Substitutions in a nanobody against an NADH dehydrogenase assembly factor

The target is NADH dehydrogenase [ubiquinone] 1 alpha subcomplex assembly factor 3, from an alphaproteobacterium: MMEIDERDDPRLPLVKGYGPDHFTLAGVRVEGAVLVLPEGWVRLGPLSLDEVGPAHLEALQEADPPIDLLLLGTGARWQEIPSSIARLLKTMDVRAESMASAAAARTFNVLLLEDRRVACLLLPVGDLPSQ

The binder, a nanobody, starts as: QVQLQESGGGLVQAGGSLRLSCTYSGQGAGIQPVGWFRQAPGKERETVATIEAFDGATQYADAVKGRFTISRDNAKDTVYLEMNSLKPEDTAVYYCASGLIITPDGRFDNWGQGTQVTVSS

In silico complex, binder last:
Amino acid sequence: MMEIDERDDPRLPLVKGYGPDHFTLAGVRVEGAVLVLPEGWVRLGPLSLDEVGPAHLEALQEADPPIDLLLLGTGARWQEIPSSIARLLKTMDVRAESMASAAAARTFNVLLLEDRRVACLLLPVGDLPSQ
Amino acid sequence: QVQLQESGGGLVQAGGSLRLSCTYSGQGAGIQPVGWFRQAPGKERETVATIEAFDGATQYADAVKGRFTISRDNAKDTVYLEMNSLKPEDTAVYYCASGLIITPDGRFDNWGQGTQVTVSS
Repeated sequence: MMEIDERDDPRLPLVKGYGPDHFTLAGVRVEGAVLVLPEGWVRLGPLSLDEVGPAHLEALQEADPPIDLLLLGTGARWQEIPSSIARLLKTMDVRAESMASAAAARTFNVLLLEDRRVACLLLPVGDLPSQ
Repeated sequence: QVQLQESGGGLVQAGGSLRLSCTYSGQGAGIQPVGWFRQAPGKERETVATIEAFDGATQYADAVKGRFTISRDNAKDTVYLEMNSLKPEDTAVYYCASGLIITPDGRFDNWGQGTQVTVSS
């Protein structure tokens, strides 16, 4: 288990840590992929980057006040945002930046503590395809 | 907005069975986690069972484990609670609830009106 942030606010869904197959959000272990918004999170379950589709992003589309930035945590290593996801986020007027999941979680926490309307979609770090 | 409607409640003798249904409608309803909750007179509402949207994972309160089964039929936009070996202490108003976003305090956003289950001895 890797710790991400020592700061604590039990009303905020801060990403506190992670392991190979889970994230710890506000003290709760959440297995699989997760979409985190200022209000809370959506459990996405087992999910690879190429499987992300409109259903997984529905909470972004329905967010009020709107989310204007999605941090896409692509797992253990940085991966480019697939074109299908980029097009979908553009139709929602959501900017996207990809990075490794640990970096996305840390960046999300910083922006959330600054009261920004940011979200992150985090893929587990042990969810890499075969060689 | 998501709307939820419970049905299937009623009066049943101890040891009997009931199947509760929670039919949901509205945009995004089929991808939301759903929970069954119950509230007996003079008691706080408690979680009975939950089913996740994307991986179908289920969880049960200890008091109902082995007796109750939660399931989802996406084709019918319905979540079921199969209740077997019913006991008088299962008497309560049963609610279904859903929410796309899980808040840090665990609240769901959408609630049905409830259906009464009464188990006689």

The site on the target takes in strand residues Leu37 and Gly40 through Gly45, helical residues Ala55, His56, Glu58, Ala59 and Glu62, and loop residues Pro10, Leu12, Ala26, Glu39 and Pro46. Both chains are numbered sequentially, without an antibody numbering scheme. Every structure and binding change here is a computed prediction, not an observation.

Each variant is built on the best design so far, the incumbent, and compared with it. Substitutions are always in the binder. The first incumbent is the starting nanobody, which has no reliable placement on the target.

1. What is the verdict on leucine 100 to glycine with isoleucine 101 to leucine, both in CDR3: tighter, looser or the same? Looser, by prediction. Glycine gives up a hydrophobic side chain and frees the backbone, but neither design docks convincingly, so no contact explains the loss.

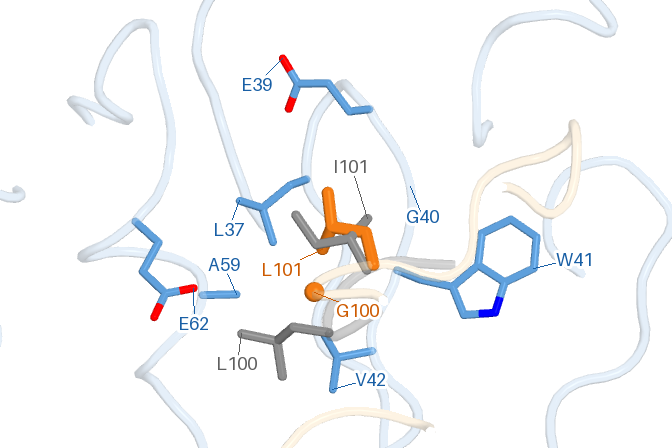
Binder leucine 100 to glycine and isoleucine 101 to leucine are shown with target Leu37, Trp41 and Ala59, old side chains in gray, new in orange and target residues in blue. Dashes in these pictures mark polar contacts in a single prediction; the text counts only contacts that most of the models share.

2. Relative to the incumbent, would leucine 100 to phenylalanine with proline 104 to histidine, both in CDR3, be expected to raise or lower binding? Lower it, most likely. The loop gains two aromatic rings and loses proline's backbone restraint. Its placement stays uncertain, and we cannot say which change costs more.

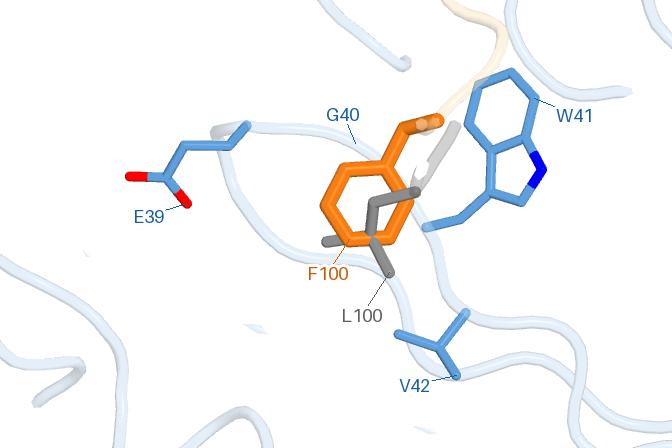
Leucine 100 to phenylalanine appears with target Glu39 through Val42, the old binder overlaid on the new pose.

3. Is predicted binding preserved with phenylalanine 54 to tyrosine, in CDR2? No, it is reduced. The only addition is a hydroxyl, so this position may dislike extra polarity or length, though there are no trustworthy contacts to check.

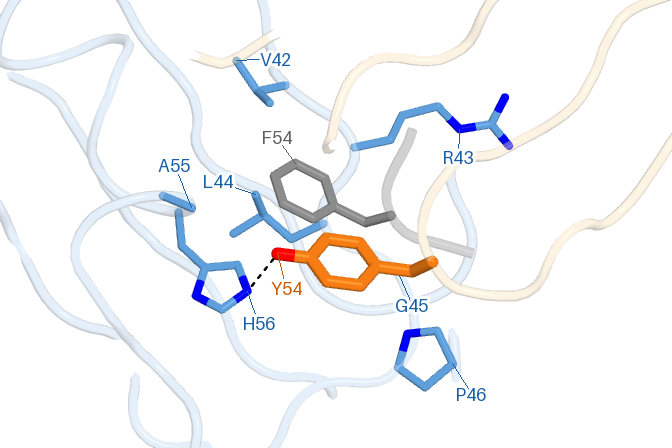
Phenylalanine 54 to tyrosine is shown with target Val42, Leu44, Ala55 and His56.

4. Does phenylalanine 54 to histidine with leucine 100 to isoleucine make binding tighter, looser or no different? Looser, the model says. One substitution makes the CDR2 ring smaller and more polar, and the other moves a CDR3 branch closer to the backbone. With the docking still unresolved, the cause is open.

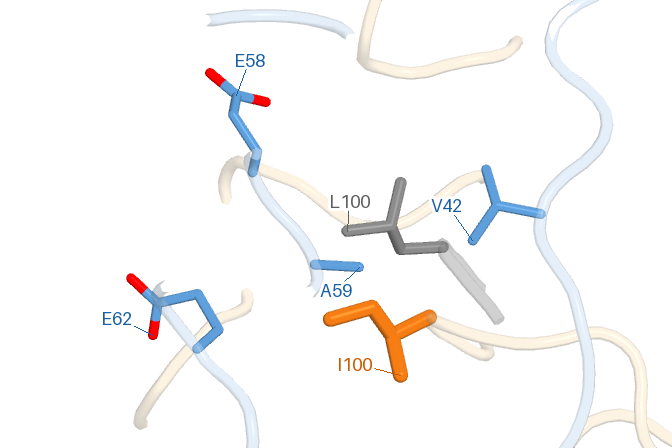
Leucine 100 to isoleucine is shown with target Val42, Glu58, Ala59 and Glu62.

5. Should we expect isoleucine 31 to leucine, in CDR1, with isoleucine 101 to threonine to raise or lower binding? Lower it, most likely. Leucine keeps the hydrophobic character, while threonine trades some for a hydroxyl. No dependable pose emerges to tell their effects apart.

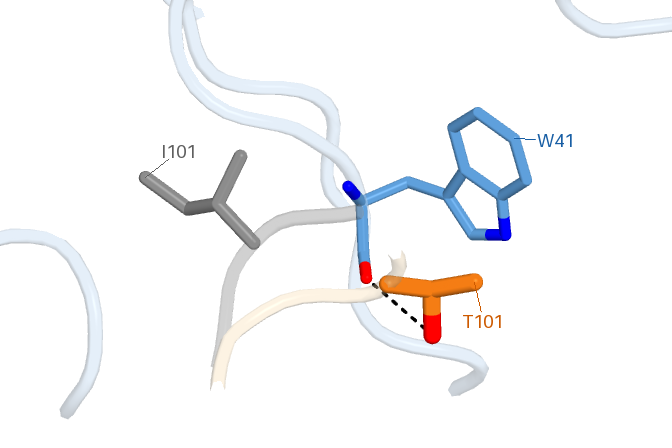
Isoleucine 101 to threonine appears with target Trp41, the old binder overlaid on the new pose.

6. Does predicted binding survive glutamate 52 to arginine, in CDR2, with threonine 103 to glutamine, in CDR3? It is reduced. The pair reverses a charge and lengthens a polar side chain, and again the model offers no credible interface to explain the result.

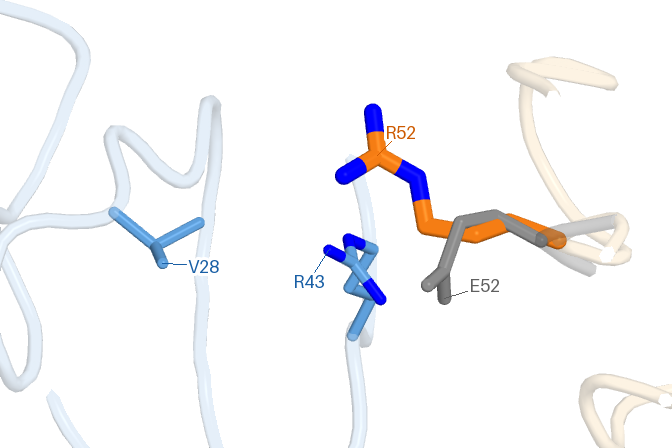
Glutamate 52 to arginine appears with target Val28 and Arg43, the old binder overlaid on the new pose.

7. What is the verdict on isoleucine 31 to arginine with isoleucine 101 to leucine? About the same, by prediction. A positive charge in CDR1 and a reshaped CDR3 side chain leave the binder without a settled position. The starting design remains the incumbent.

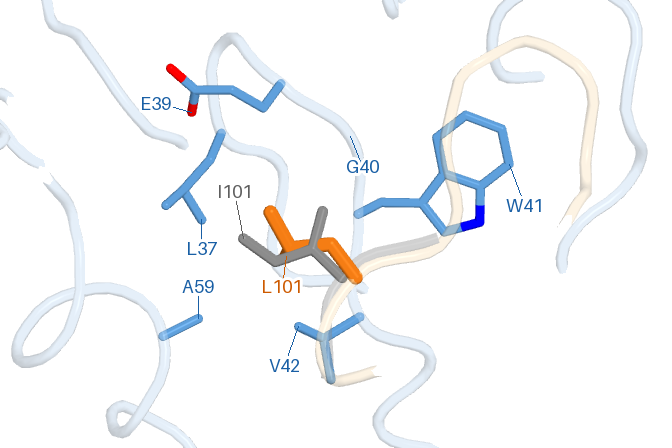
Isoleucine 101 to leucine is shown with target Leu37, Gly40, Trp41 and Ala59.

8. Would isoleucine 31 to arginine with glutamate 52 to asparagine be expected to raise or lower binding? Raise it, and by a wide margin. A well-defined complex now appears. Binder Arg31 forms a salt bridge with target Glu58, while binder Asn52 lies against target Arg43 and hydrogen-bonds to its backbone. Asparagine's amide can donate a hydrogen bond as well as accept one, which may suit a strand backbone better than glutamate does. Arg31 brought no gain in variant 7, so Asn52 probably matters, but it is never tested alone. Both carry forward in the new incumbent.

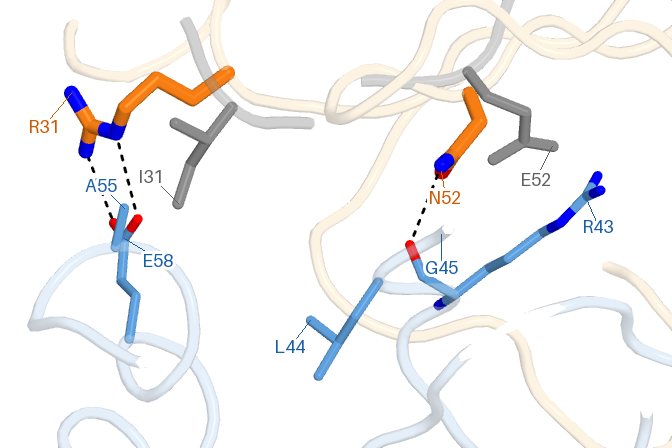
Isoleucine 31 to arginine and glutamate 52 to asparagine are shown with target Arg43, Ala55 and Glu58.

9. Is predicted binding preserved with aspartate 55 to methionine, in CDR2? No, it falls sharply. Binder Asp55 rests against target Pro46, and with methionine the complex loses its definition. That contact hardly explains so large a loss; perhaps the short, charged side chain also supports the turn of the loop.

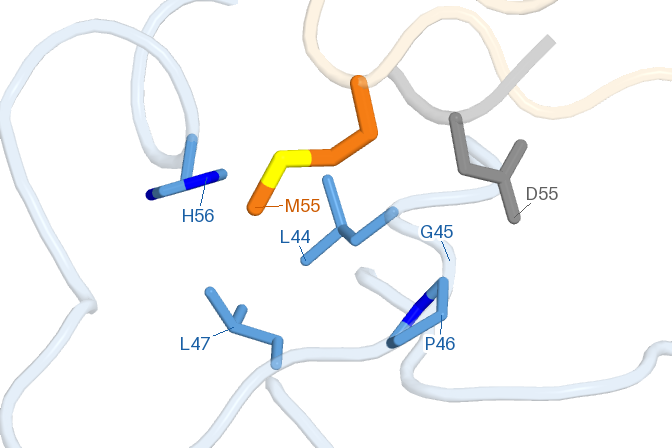
Aspartate 55 to methionine is shown with target Leu44, Gly45 and Pro46.

10. Is the variant with leucine 100 to valine and isoleucine 102 to phenylalanine, both in CDR3, tighter, looser or the same? Looser, the model says. Binder Leu100 sits against target Glu58 and Ala59, whereas the shorter valine only grazes Val42, Ala59 and Glu62. Binder Phe102 keeps isoleucine's packing and backbone hydrogen bond with target Trp41 and also reaches Arg43. Binder Ile101 loses target Leu37 and Ala59 but gains Glu39, and CDR2 picks up target Val42 and Gly45. Thinner packing against the helix may outweigh these additions, though neither substitution is isolated.

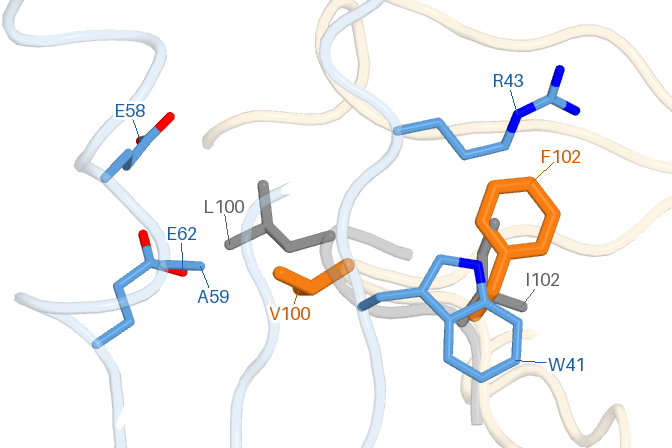
Leucine 100 to valine and isoleucine 102 to phenylalanine are shown with target Trp41, Arg43, Glu58 and Ala59.

11. Would phenylalanine 54 to tyrosine with proline 104 to serine be expected to raise or lower binding? Lower it, and steeply. In the incumbent, binder Phe54 nestles among target Leu44, Ala55 and His56, and binder Pro104 meets target Arg11, Leu12, Pro13 and Trp41. The variant puts a hydroxyl at both largely nonpolar contacts and can no longer be placed reliably. Tyrosine already fared poorly in variant 3, but serine may share the blame.

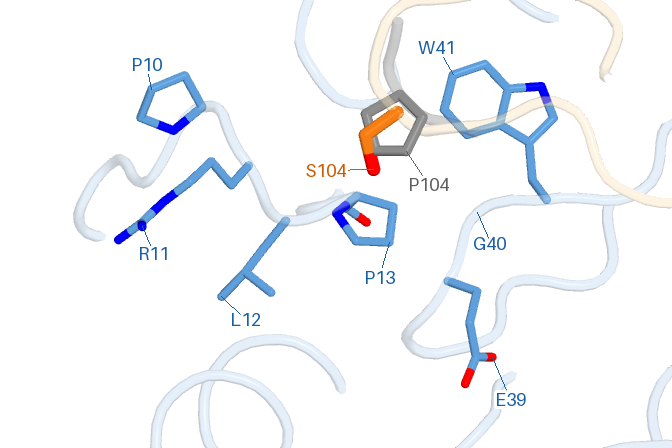
Proline 104 to serine is shown with target Arg11, Leu12, Pro13 and Trp41.

12. Does predicted binding hold up under phenylalanine 54 to tryptophan with isoleucine 101 to leucine? No, it drops heavily, and the docking becomes uncertain. The larger ring may not fit the space between target Leu44, Ala55 and His56. Yet binder Ile101, which touches target Leu37, Gly40, Trp41 and Ala59, changes too, so this variant alone cannot assign the loss.

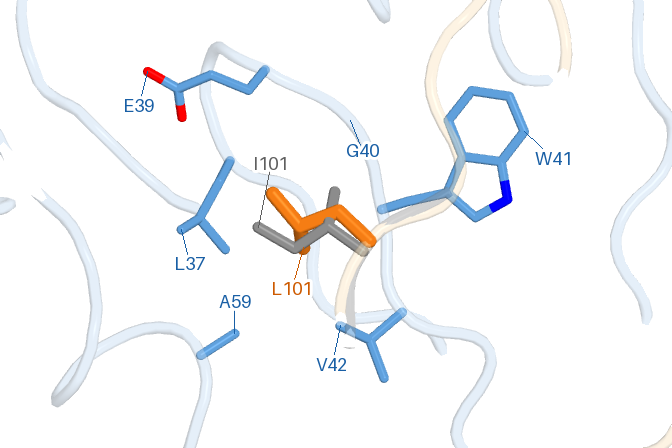
Isoleucine 101 to leucine is shown with target Leu37, Gly40, Trp41 and Ala59.

13. What is the verdict on isoleucine 101 to leucine by itself? Tighter, by prediction. Binder Leu101 keeps target Leu37, Gly40 and Trp41 and exchanges Ala59 for Glu39, while binder Phe54 gains target Val42. Branching farther from the backbone may seat the side chain better along the strand. This points to tryptophan as the trouble in variant 12, and shows how a partner substitution can hide a useful one. Leu101 joins the incumbent.

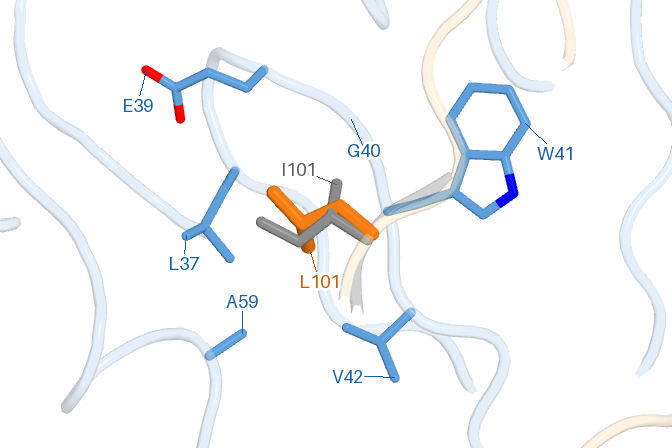
Isoleucine 101 to leucine is shown with target Leu37, Glu39, Gly40, Trp41 and Ala59.

14. Should alanine 53 to proline, in CDR2, with glycine 99 to valine, in CDR3, be expected to raise or lower binding? Raise it, most likely. Neither position touches the target consistently, before or after, but other contacts shift. Binder Asp55 leaves target Pro46 for Gly45 and a salt bridge with Arg43, and binder Arg31 gains target Ala55. Binder Leu100 loses target Glu58, and binder Pro104 loses target Arg11. Both substitutions restrict backbone motion, so they may help by shaping the loops. They share the credit and enter the incumbent together.

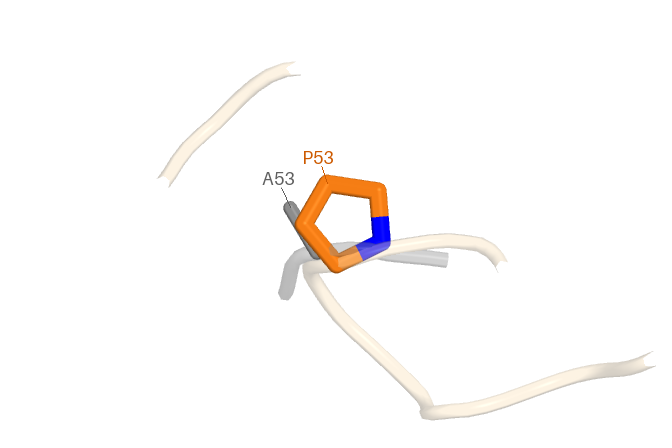
Alanine 53 to proline is shown, with no target residue near enough to draw.

15. Is predicted binding preserved with isoleucine 102 to phenylalanine and proline 104 to alanine? No, it is greatly reduced. Binder Phe102 retains the packing and backbone hydrogen bond with target Trp41 and adds Arg43, but binder Asp55 loses its salt bridge to that arginine and returns to target Pro46. Where binder Pro104 lay against target Ala26 and Trp41, alanine merely brushes those two and Val28. The phenyl ring may disturb the salt bridge, or the missing proline may slacken the loop, or both.

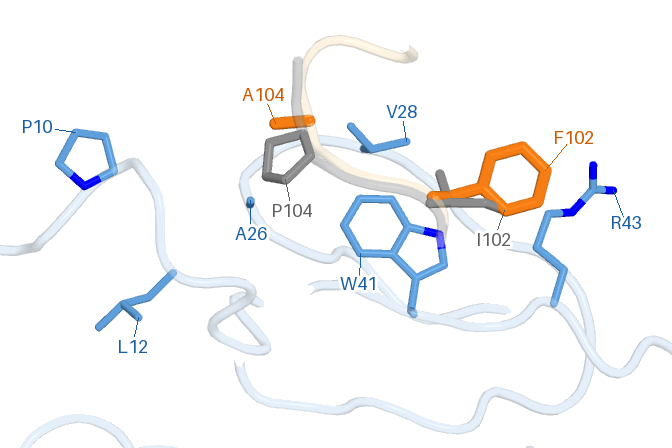
Isoleucine 102 to phenylalanine and proline 104 to alanine are shown with target Ala26, Trp41 and Arg43.

16. Does phenylalanine 54 to serine leave binding tighter, looser or the same? Far looser, the model says. Binder Phe54 spans target Val42, Leu44, Ala55 and His56, linking strand to helix, and with serine no stable placement is found. Since variants with tyrosine, histidine and tryptophan also lose ground, this pocket seems to select for both phenylalanine's size and its nonpolar ring.

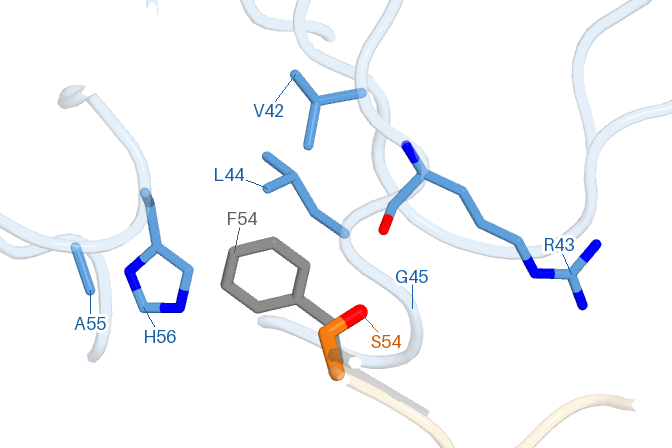
Phenylalanine 54 to serine appears with target Val42, Leu44, Ala55 and His56, the variant overlaid on the earlier design's pose.

17. Would isoleucine 102 to asparagine with proline 104 to histidine be expected to raise or lower binding? Lower it severely, leaving no convincing complex. Both original residues lie against target Trp41, with binder Ile102 also bonding to its backbone and binder Pro104 touching target Ala26. Polar replacements probably suit this hydrophobic surface poorly, though their separate effects are unknown.

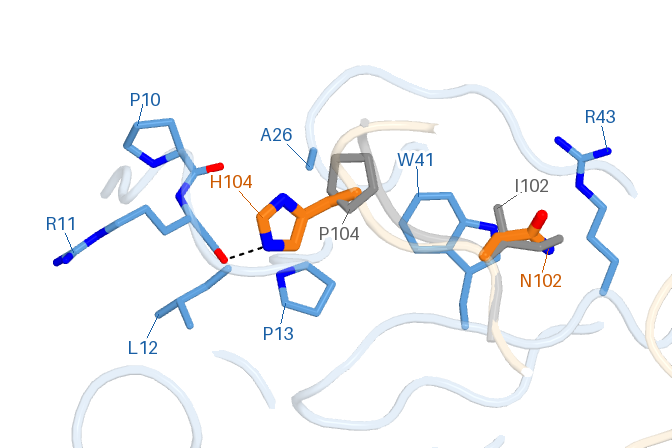
Isoleucine 102 to asparagine and proline 104 to histidine are shown with target Leu12, Ala26, Trp41 and Arg43.

The best design is therefore variant 14, carrying Arg31, Asn52, Pro53, Val99 and Leu101. It has a confidently modelled interface and is predicted to bind far better than the start: QVQLQESGGGLVQAGGSLRLSCTYSGQGAGRQPVGWFRQAPGKERETVATINPFDGATQYADAVKGRFTISRDNAKDTVYLEMNSLKPEDTAVYYCASVLLITPDGRFDNWGQGTQVTVSS

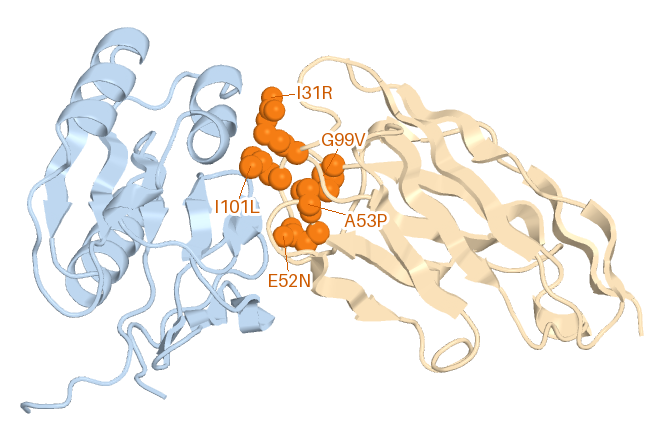
The whole final complex shows the target in pale blue, the binder in pale orange and side chains that differ from the start as orange spheres.

So what does this target want? The predictions favor a hydrophobic core with polar anchors beside it. Binder position 54 calls for phenylalanine, set among target Val42, Leu44, Ala55 and His56. Around target Trp41, they favor binder Leu101, Ile102 with its backbone hydrogen bond, and the compact ring of Pro104. Binder Leu100 completes the packing, finally against target Glu62.

For anchors, the predictions favor a long positive side chain at binder position 31 facing target Glu58, an amide at 52 for the backbone of target Arg43, and aspartate at 55 for that arginine's charge. Behind the interface, they favor the stiffer pair of binder Pro53 and Val99.

They argue against replacing binder Phe54 or putting methionine at 55. Variants that replace binder Leu100, Ile102 or Pro104 also fare worse, although those changes always come in pairs, so each individual warning is less certain.